# Recognition of a Bacterial SH3 Domain Protein by a Nanobody

The target was a bacterial protein of the variant SH3 domain family. Its binding site combined tryptophan-rich strands with loops and a helical segment bearing glutamates.

Target sequence: MKTWKAITSHTTAYKNPIQLSKGEIVKLGNLAPEENWKDWIWAENDNQLGGWVPVQIIENLEDGKQALILENYSAKELDITKDELVIKIKSLNGWSWVRKISNNDEGWLPDEVLEIDINI

Starting nanobody sequence: QVQLVETGGGLVQPGGSLRLSCTASGFTYNNLRSNWVRQAPGKGLEWLSSISDISGTTLYADSVKGRFTISRDNAKNTLYLQMNSLQPDDTAVYFCAKSVMVLGSGQQYYWGQGTQVTVSS

Folding the sequences together gives this model.
Amino acid sequence: MKTWKAITSHTTAYKNPIQLSKGEIVKLGNLAPEENWKDWIWAENDNQLGGWVPVQIIENLEDGKQALILENYSAKELDITKDELVIKIKSLNGWSWVRKISNNDEGWLPDEVLEIDINI
Amino acid sequence: QVQLVETGGGLVQPGGSLRLSCTASGFTYNNLRSNWVRQAPGKGLEWLSSISDISGTTLYADSVKGRFTISRDNAKNTLYLQMNSLQPDDTAVYFCAKSVMVLGSGQQYYWGQGTQVTVSS
Repeated sequence: MKTWKAITSHTTAYKNPIQLSKGEIVKLGNLAPEENWKDWIWAENDNQLGGWVPVQIIENLEDGKQALILENYSAKELDITKDELVIKIKSLNGWSWVRKISNNDEGWLPDEVLEIDINI
Repeated sequence: QVQLVETGGGLVQPGGSLRLSCTASGFTYNNLRSNWVRQAPGKGLEWLSSISDISGTTLYADSVKGRFTISRDNAKNTLYLQMNSLQPDDTAVYFCAKSVMVLGSGQQYYWGQGTQVTVSS
């Protein structure tokens, strides 16, 4: 089990992240246009709430406008301060879903915010 | 409130060099990239270079690779663009910008006011 440490703080301004369940059908928007955001695509649920979703967790439907969600997903970002410790649960496209050791809170962080914490 | 202020523009002869500076304040996001972008007279915006505020990883447009160097000084909260071998077609307003990805709303940009660079005999 590897422990990671935040090397700077991370705070998100957006507090209503999309939540998606495996098997849900979503409406697709565009891929993110920036090179450093490649492999993220806009998706909206039935309530027109939207968010960026890793392309690895969707399967496009035949109409090219909708997709099947292949695993549970939240666009939630984790608020964290420098030196807090986390466990990486999964990593996609330059972001990691992590769990804070101190309180078990979970969410996405950019990989650049984290460095491996070498425990003895 | 966020603020980006560019300085260091001016008139320079072909083949000359300039160093642009951009001082940042008021930002609450720590996963930003810092960017230089220019707009030549009558043209659209041209992205030139970026650097991660966290890792220092740099990217360059092919049009400036080898001539321009992006860097930062974290102690002064200042972004730099060293421009060498300047030619008349480098004449433009140069903007500093910061960008951040927000998974719930997409990429956000914060812009400075720009500084004029004129390359002319």

All structures and binding outcomes described here were computed, not measured. Residues are numbered sequentially along each chain rather than by an antibody convention.

Initially, the binder's CDR3 loop placed M101 against target W37, W40 and W52. Binder L103 lay among target W40, A75, E77, W95 and W108, its backbone hydrogen-bonded to E77 and to the backbone of W52. In CDR2, S52 and S55 hydrogen-bonded to target E112. Each variant was made from, and compared with, the best design so far, called the template.

## CDR3 and the tryptophan surface

When G104A was introduced into CDR3, predicted binding improved. Glycine had only grazed the target, whereas alanine rested against target Y14 and P17, suggesting that its methyl group supplied useful nonpolar contact in this setting. The variant became the template.

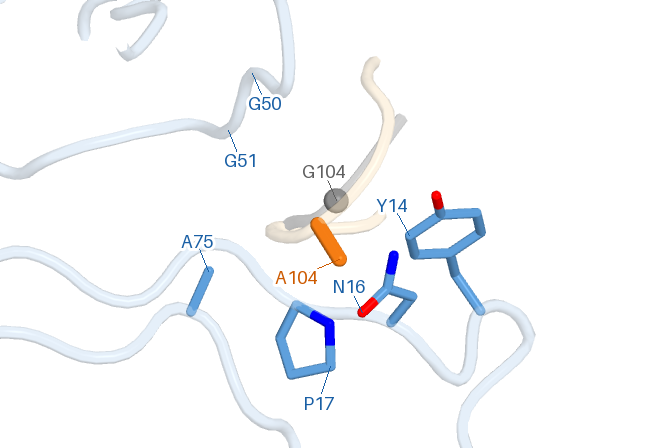
G104A, with the old residue in gray, the new in orange, and target residues including Y14, N16 and P17 in blue. Throughout, dashed lines are the polar contacts of just the one model drawn; the text follows the consensus of the predictions, so the two can differ.

The combination of Y29N in CDR1, I54R in CDR2, and M101V and Q107W in CDR3 brought a large loss in predicted binding. In the template, Y29 had touched target A13, I54 target E112, M101 the tryptophans, and Q107 target P33 and W37. The variant could not be placed reliably, so no individual replacement could be blamed.

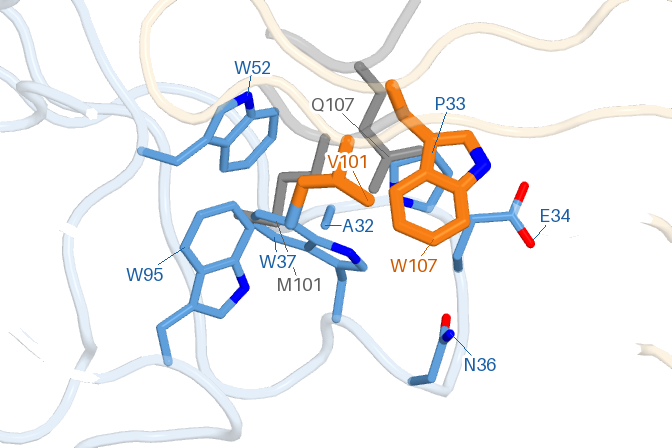
Q107W and M101V beside target P33, W37, W52 and W95.

Once M101F and G106P were introduced into CDR3, the modelled interaction strengthened. Phenylalanine kept methionine's partners and also reached target A32 and W95, while proline settled against target W42, which glycine had only brushed. Hydrogen bonds appeared from binder S99 to target E34 and from the S105 backbone to target W52, although binder N30 left target T8. An aromatic ring plausibly suited the tryptophans, and proline may have stiffened the loop, but their contributions were not separated. Both were carried forward.

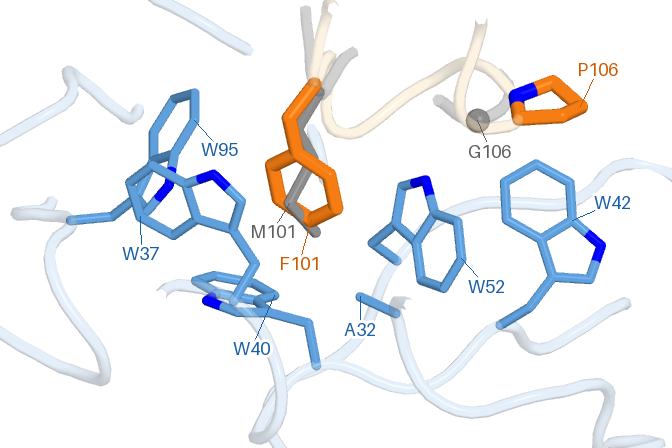
M101F and G106P among target W37, W40, W42, W52 and W95.

Relative to this template, V102S in CDR3 made a poorer predicted binder. Valine's contact with target Y14 gave way to a hydrogen bond with target E77, and neighboring F101 lost target A32, W40 and W52. New contacts, including a salt bridge from binder R33 to target E112, apparently did not repay the disturbed nonpolar packing.

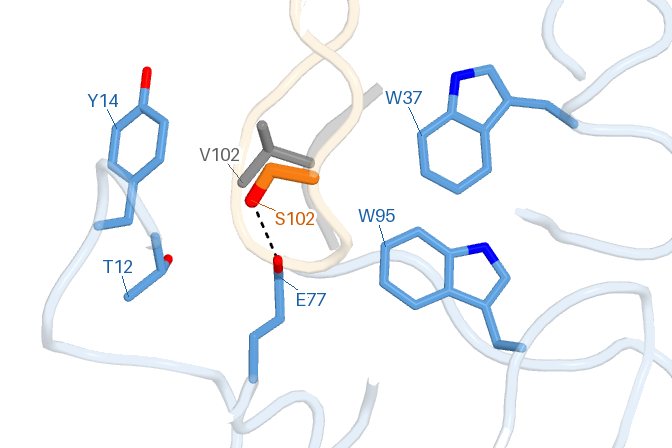
V102S near target Y14, E77 and W95.

With N30D in CDR1 and F101M, L103S and Y109N in CDR3, computed binding suffered severely. N30 had engaged target S9 and H10, Y109 had touched target E34, and F101 and L103 had covered the tryptophans. Exchanging the enclosed leucine for a small polar residue was a plausible cause, but no dependable complex emerged to confirm it.

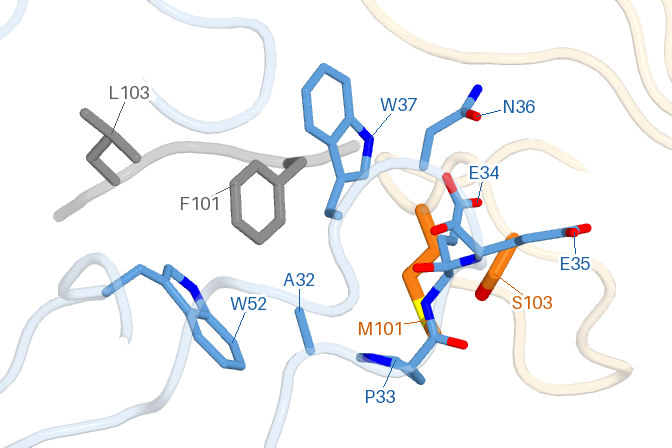
L103S and F101M, superimposed on the template's pose, with target A32, W37 and W52.

## The base of CDR3 and the neighboring loops

S99G, near the start of CDR3, produced a steep decline in predicted affinity. Serine's hydrogen bond to target E34 vanished, glycine found no lasting partner, and the binder shifted on the target. Because glycine frees the backbone, a loosened loop may have mattered more than the missing bond.

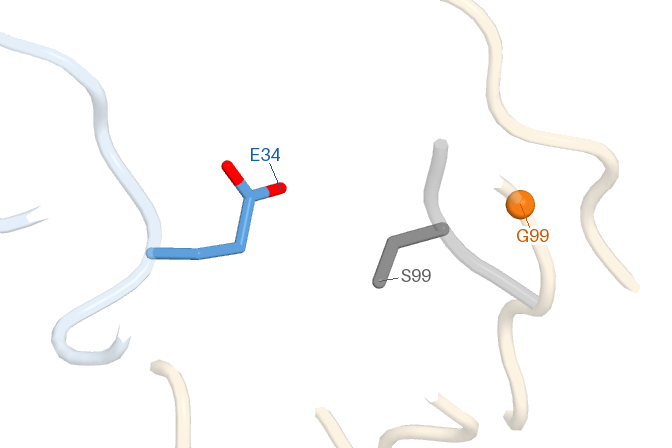
S99G beside target E34.

When N30H, N31Q and R33S in CDR1 were combined with F101V, predicted binding was greatly weakened. N30 had hydrogen-bonded to the backbone of target S9, while N31 and R33 had made only glancing contact. Valine would be expected to cover less of the tryptophan surface than phenylalanine, but the variant's placement was too uncertain to show this.

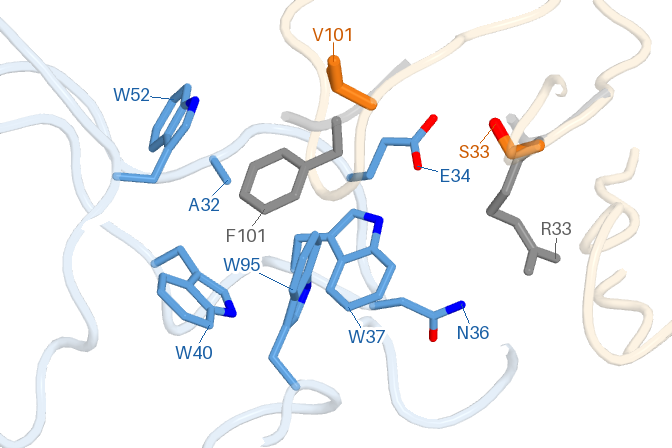
F101V and R33S, superimposed on the template's pose, with target N36, W37, W40 and W52.

The consequence of Y29F, S52Y, S99Y and Q107R, spread across the CDRs, was a large computed loss. The binder shifted, and Y99 lay against target W37 instead of bonding to E34. F29 scarcely met the target, R107 lost glutamine's contact with target P33, and neither Y52 nor S55 bonded to target E112. The tyrosines may have been too bulky for positions that had held serine.

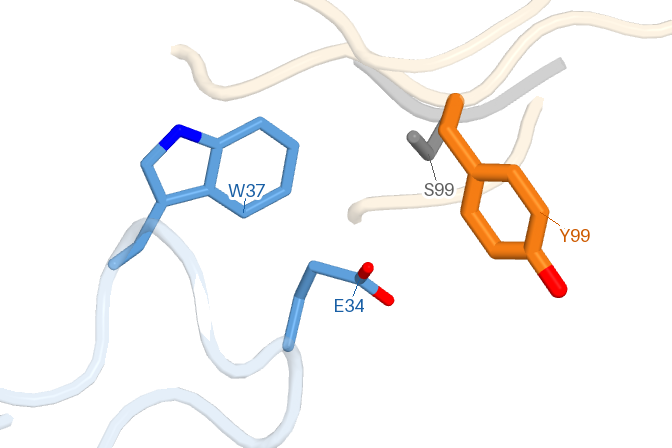
S99Y with target E34 and W37.

Once N30Y, S99R, S105K and Q107V were introduced, the modelled interaction weakened. R99 formed a salt bridge with target E34, and V107 still touched target P33. However, Y30 gave up asparagine's contacts with target S9 and H10, and K105 in CDR3 lost serine's hydrogen bond to target Y14. The new charge pair apparently could not offset the other changes.

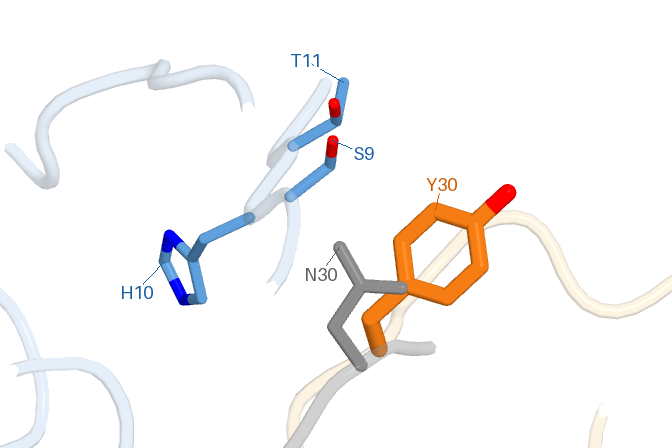
N30Y beside target S9, H10 and T11.

## The flank of CDR3 and the target's P33–W37 loop

Relative to the template, Y29E and Q107I made a roughly equivalent predicted binder. Position 29 had no stable partner before or after. Isoleucine kept target P33 and added W37 and W52, while binder F101 lost target A32. The wider nonpolar contact brought no clear benefit, and the template was retained.

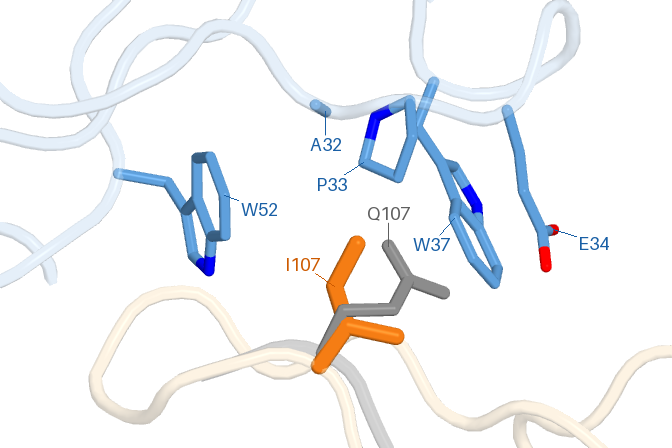
Q107I near target P33, W37 and W52.

With Y29E and Q107I joined by A104G and Y109W, predicted binding improved. E29 again had no lasting contact, and I107 again met target P33, W37 and W52. G104 surrendered alanine's packing, and W109 lost tyrosine's contact with target E34. Elsewhere, framework W47 reached target E35 and CDR2 S50 hydrogen-bonded to target N36, while S99 lost its bond to target E34.

Comparison with the preceding variant implicated A104G, Y109W or their interplay with the other replacements, although local contacts did not explain the gain. All four entered the template.

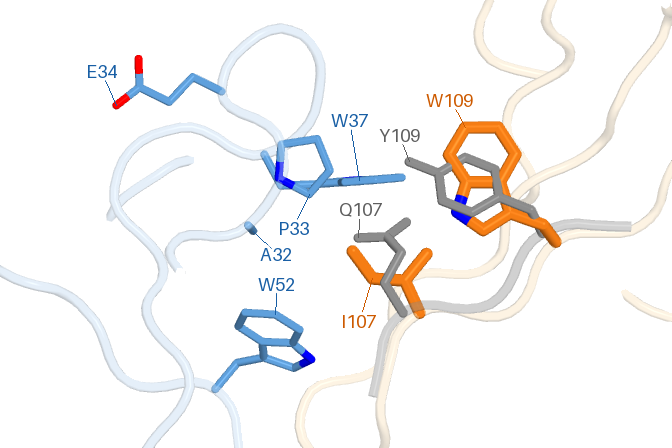
Q107I and Y109W with target P33, E34, W37 and W52.

S99I with F101L caused a sharp decline in expected affinity. Isoleucine kept serine's contact with target W37 and added E34, but leucine no longer reached target W40. Binder R33 and W47 also lost their hold on target E35 through W37. Added bulk at 99 and removal of the ring at 101 could each have contributed.

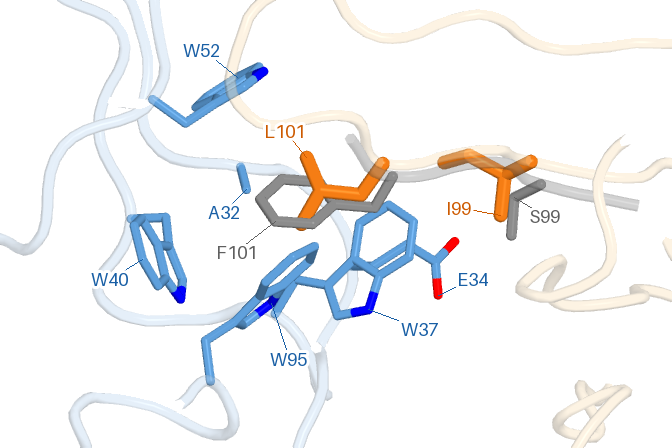
F101L and S99I among target E34, W37, W40 and W52.

## CDR2 and target E112

When S50H, S52Y and S55N in CDR2 were introduced with I107L, predicted binding was much weakened. H50 lost serine's hydrogen bond to target N36, Y52 and N55 touched target E112 without bonding to it, and L107 fell short of target W52. The larger CDR2 residues probably could not reproduce the serines' hydrogen-bond geometry, although the leucine may have shared the blame.

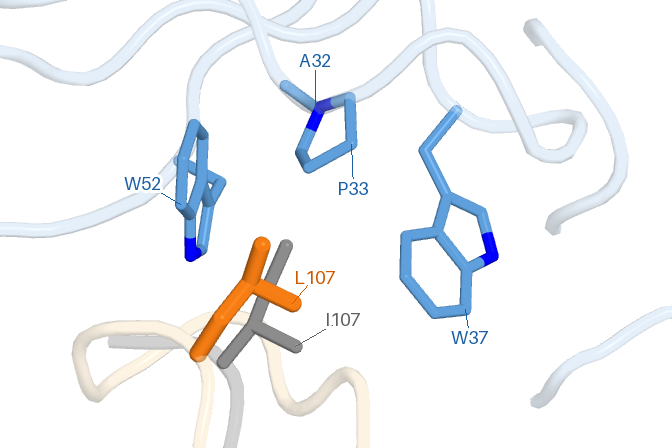
I107L beside target P33, W37 and W52.

S52R alone brought a large loss in computed binding. Arginine replaced the hydrogen bond to target E112 with a salt bridge, but binder R33 and S50 lost their bonds to target N36, and W47 left target E35. CDR1 gained contacts with target S9 and P110. Despite its complementary charge, the long side chain seemingly disturbed the neighboring fit.

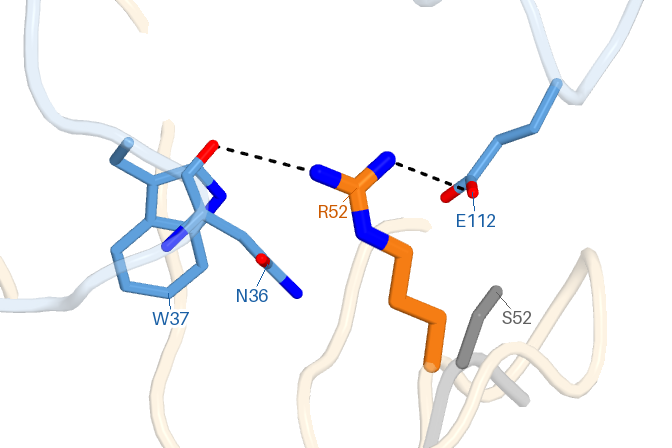
S52R with target N36, W37 and E112.

Once S52R was paired with F101L, the modelled interaction fell far below the template's. Leucine retained phenylalanine's tryptophan partners, but arginine only skimmed target E112, and the bonds from binder S55 to that glutamate and from R33 to target N36 disappeared. Since S52R was damaging by itself, leucine's effect remained uncertain.

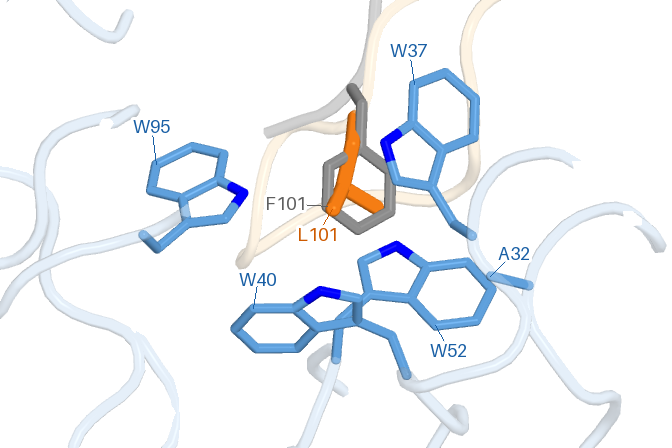
F101L among target W37, W40, W52 and W95.

## The CDR3 backbone beside target W52

Relative to the template, S105G gave an essentially equivalent predicted binder. Glycine preserved the backbone hydrogen bond to target W52, suggesting that the serine hydroxyl added little in this setting. The template kept serine.

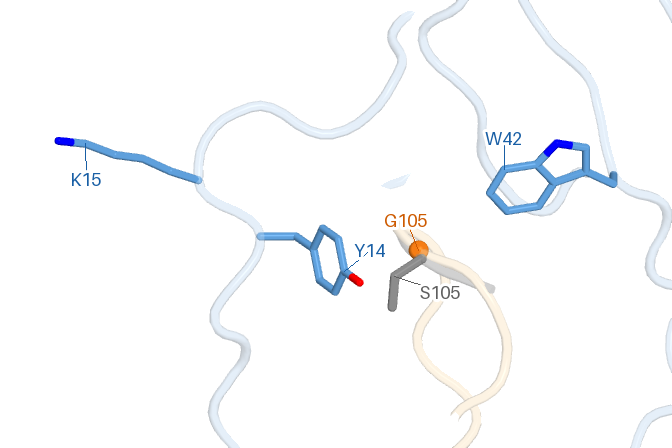
S105G near target Y14, K15 and W42.

## The interface as a whole

The best design carried Y29E, M101F, G106P, Q107I and Y109W, with position 104 restored to glycine. It was predicted to bind far better than the starting nanobody, and its interface was modelled with moderate confidence.

Final sequence: QVQLVETGGGLVQPGGSLRLSCTASGFTENNLRSNWVRQAPGKGLEWLSSISDISGTTLYADSVKGRFTISRDNAKNTLYLQMNSLQPDDTAVYFCAKSVFVLGSPIQWYWGQGTQVTVSS

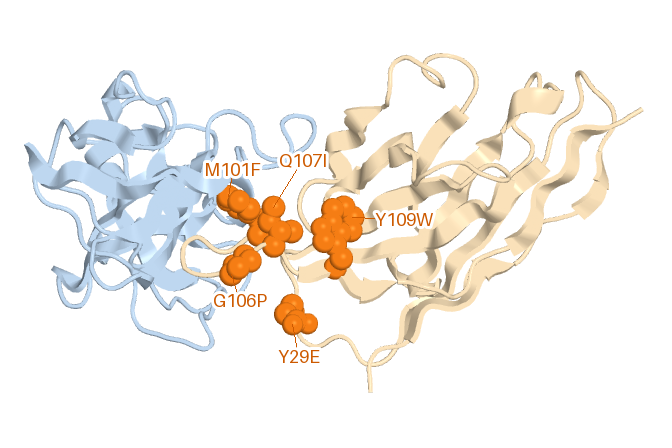
The final complex, with the target in pale blue, the binder in pale orange, and side chains differing from the start as orange spheres.

The predictions favored a nonpolar CDR3 spread over the target's tryptophans: an aromatic ring at binder position 101, valine at 102, and leucine at 103, secured by backbone hydrogen bonds to target W52 and E77. Binder P106 and I107 extended this surface, although neither they nor F101 showed a benefit in isolation. Binder positions 104 and 105 accommodated small residues, including glycine.

Around this center, the predictions favored compact polar side chains, with binder serines at 52 and 55 facing target E112, at 50 facing target N36, and at 99 beside target W37. They disfavored glycine at 99, serine at 102 and arginine at 52, and every combination that enlarged 52 or 99 also fared worse. An added salt bridge or hydrogen bond did not improve predicted binding when the surrounding fit was lost.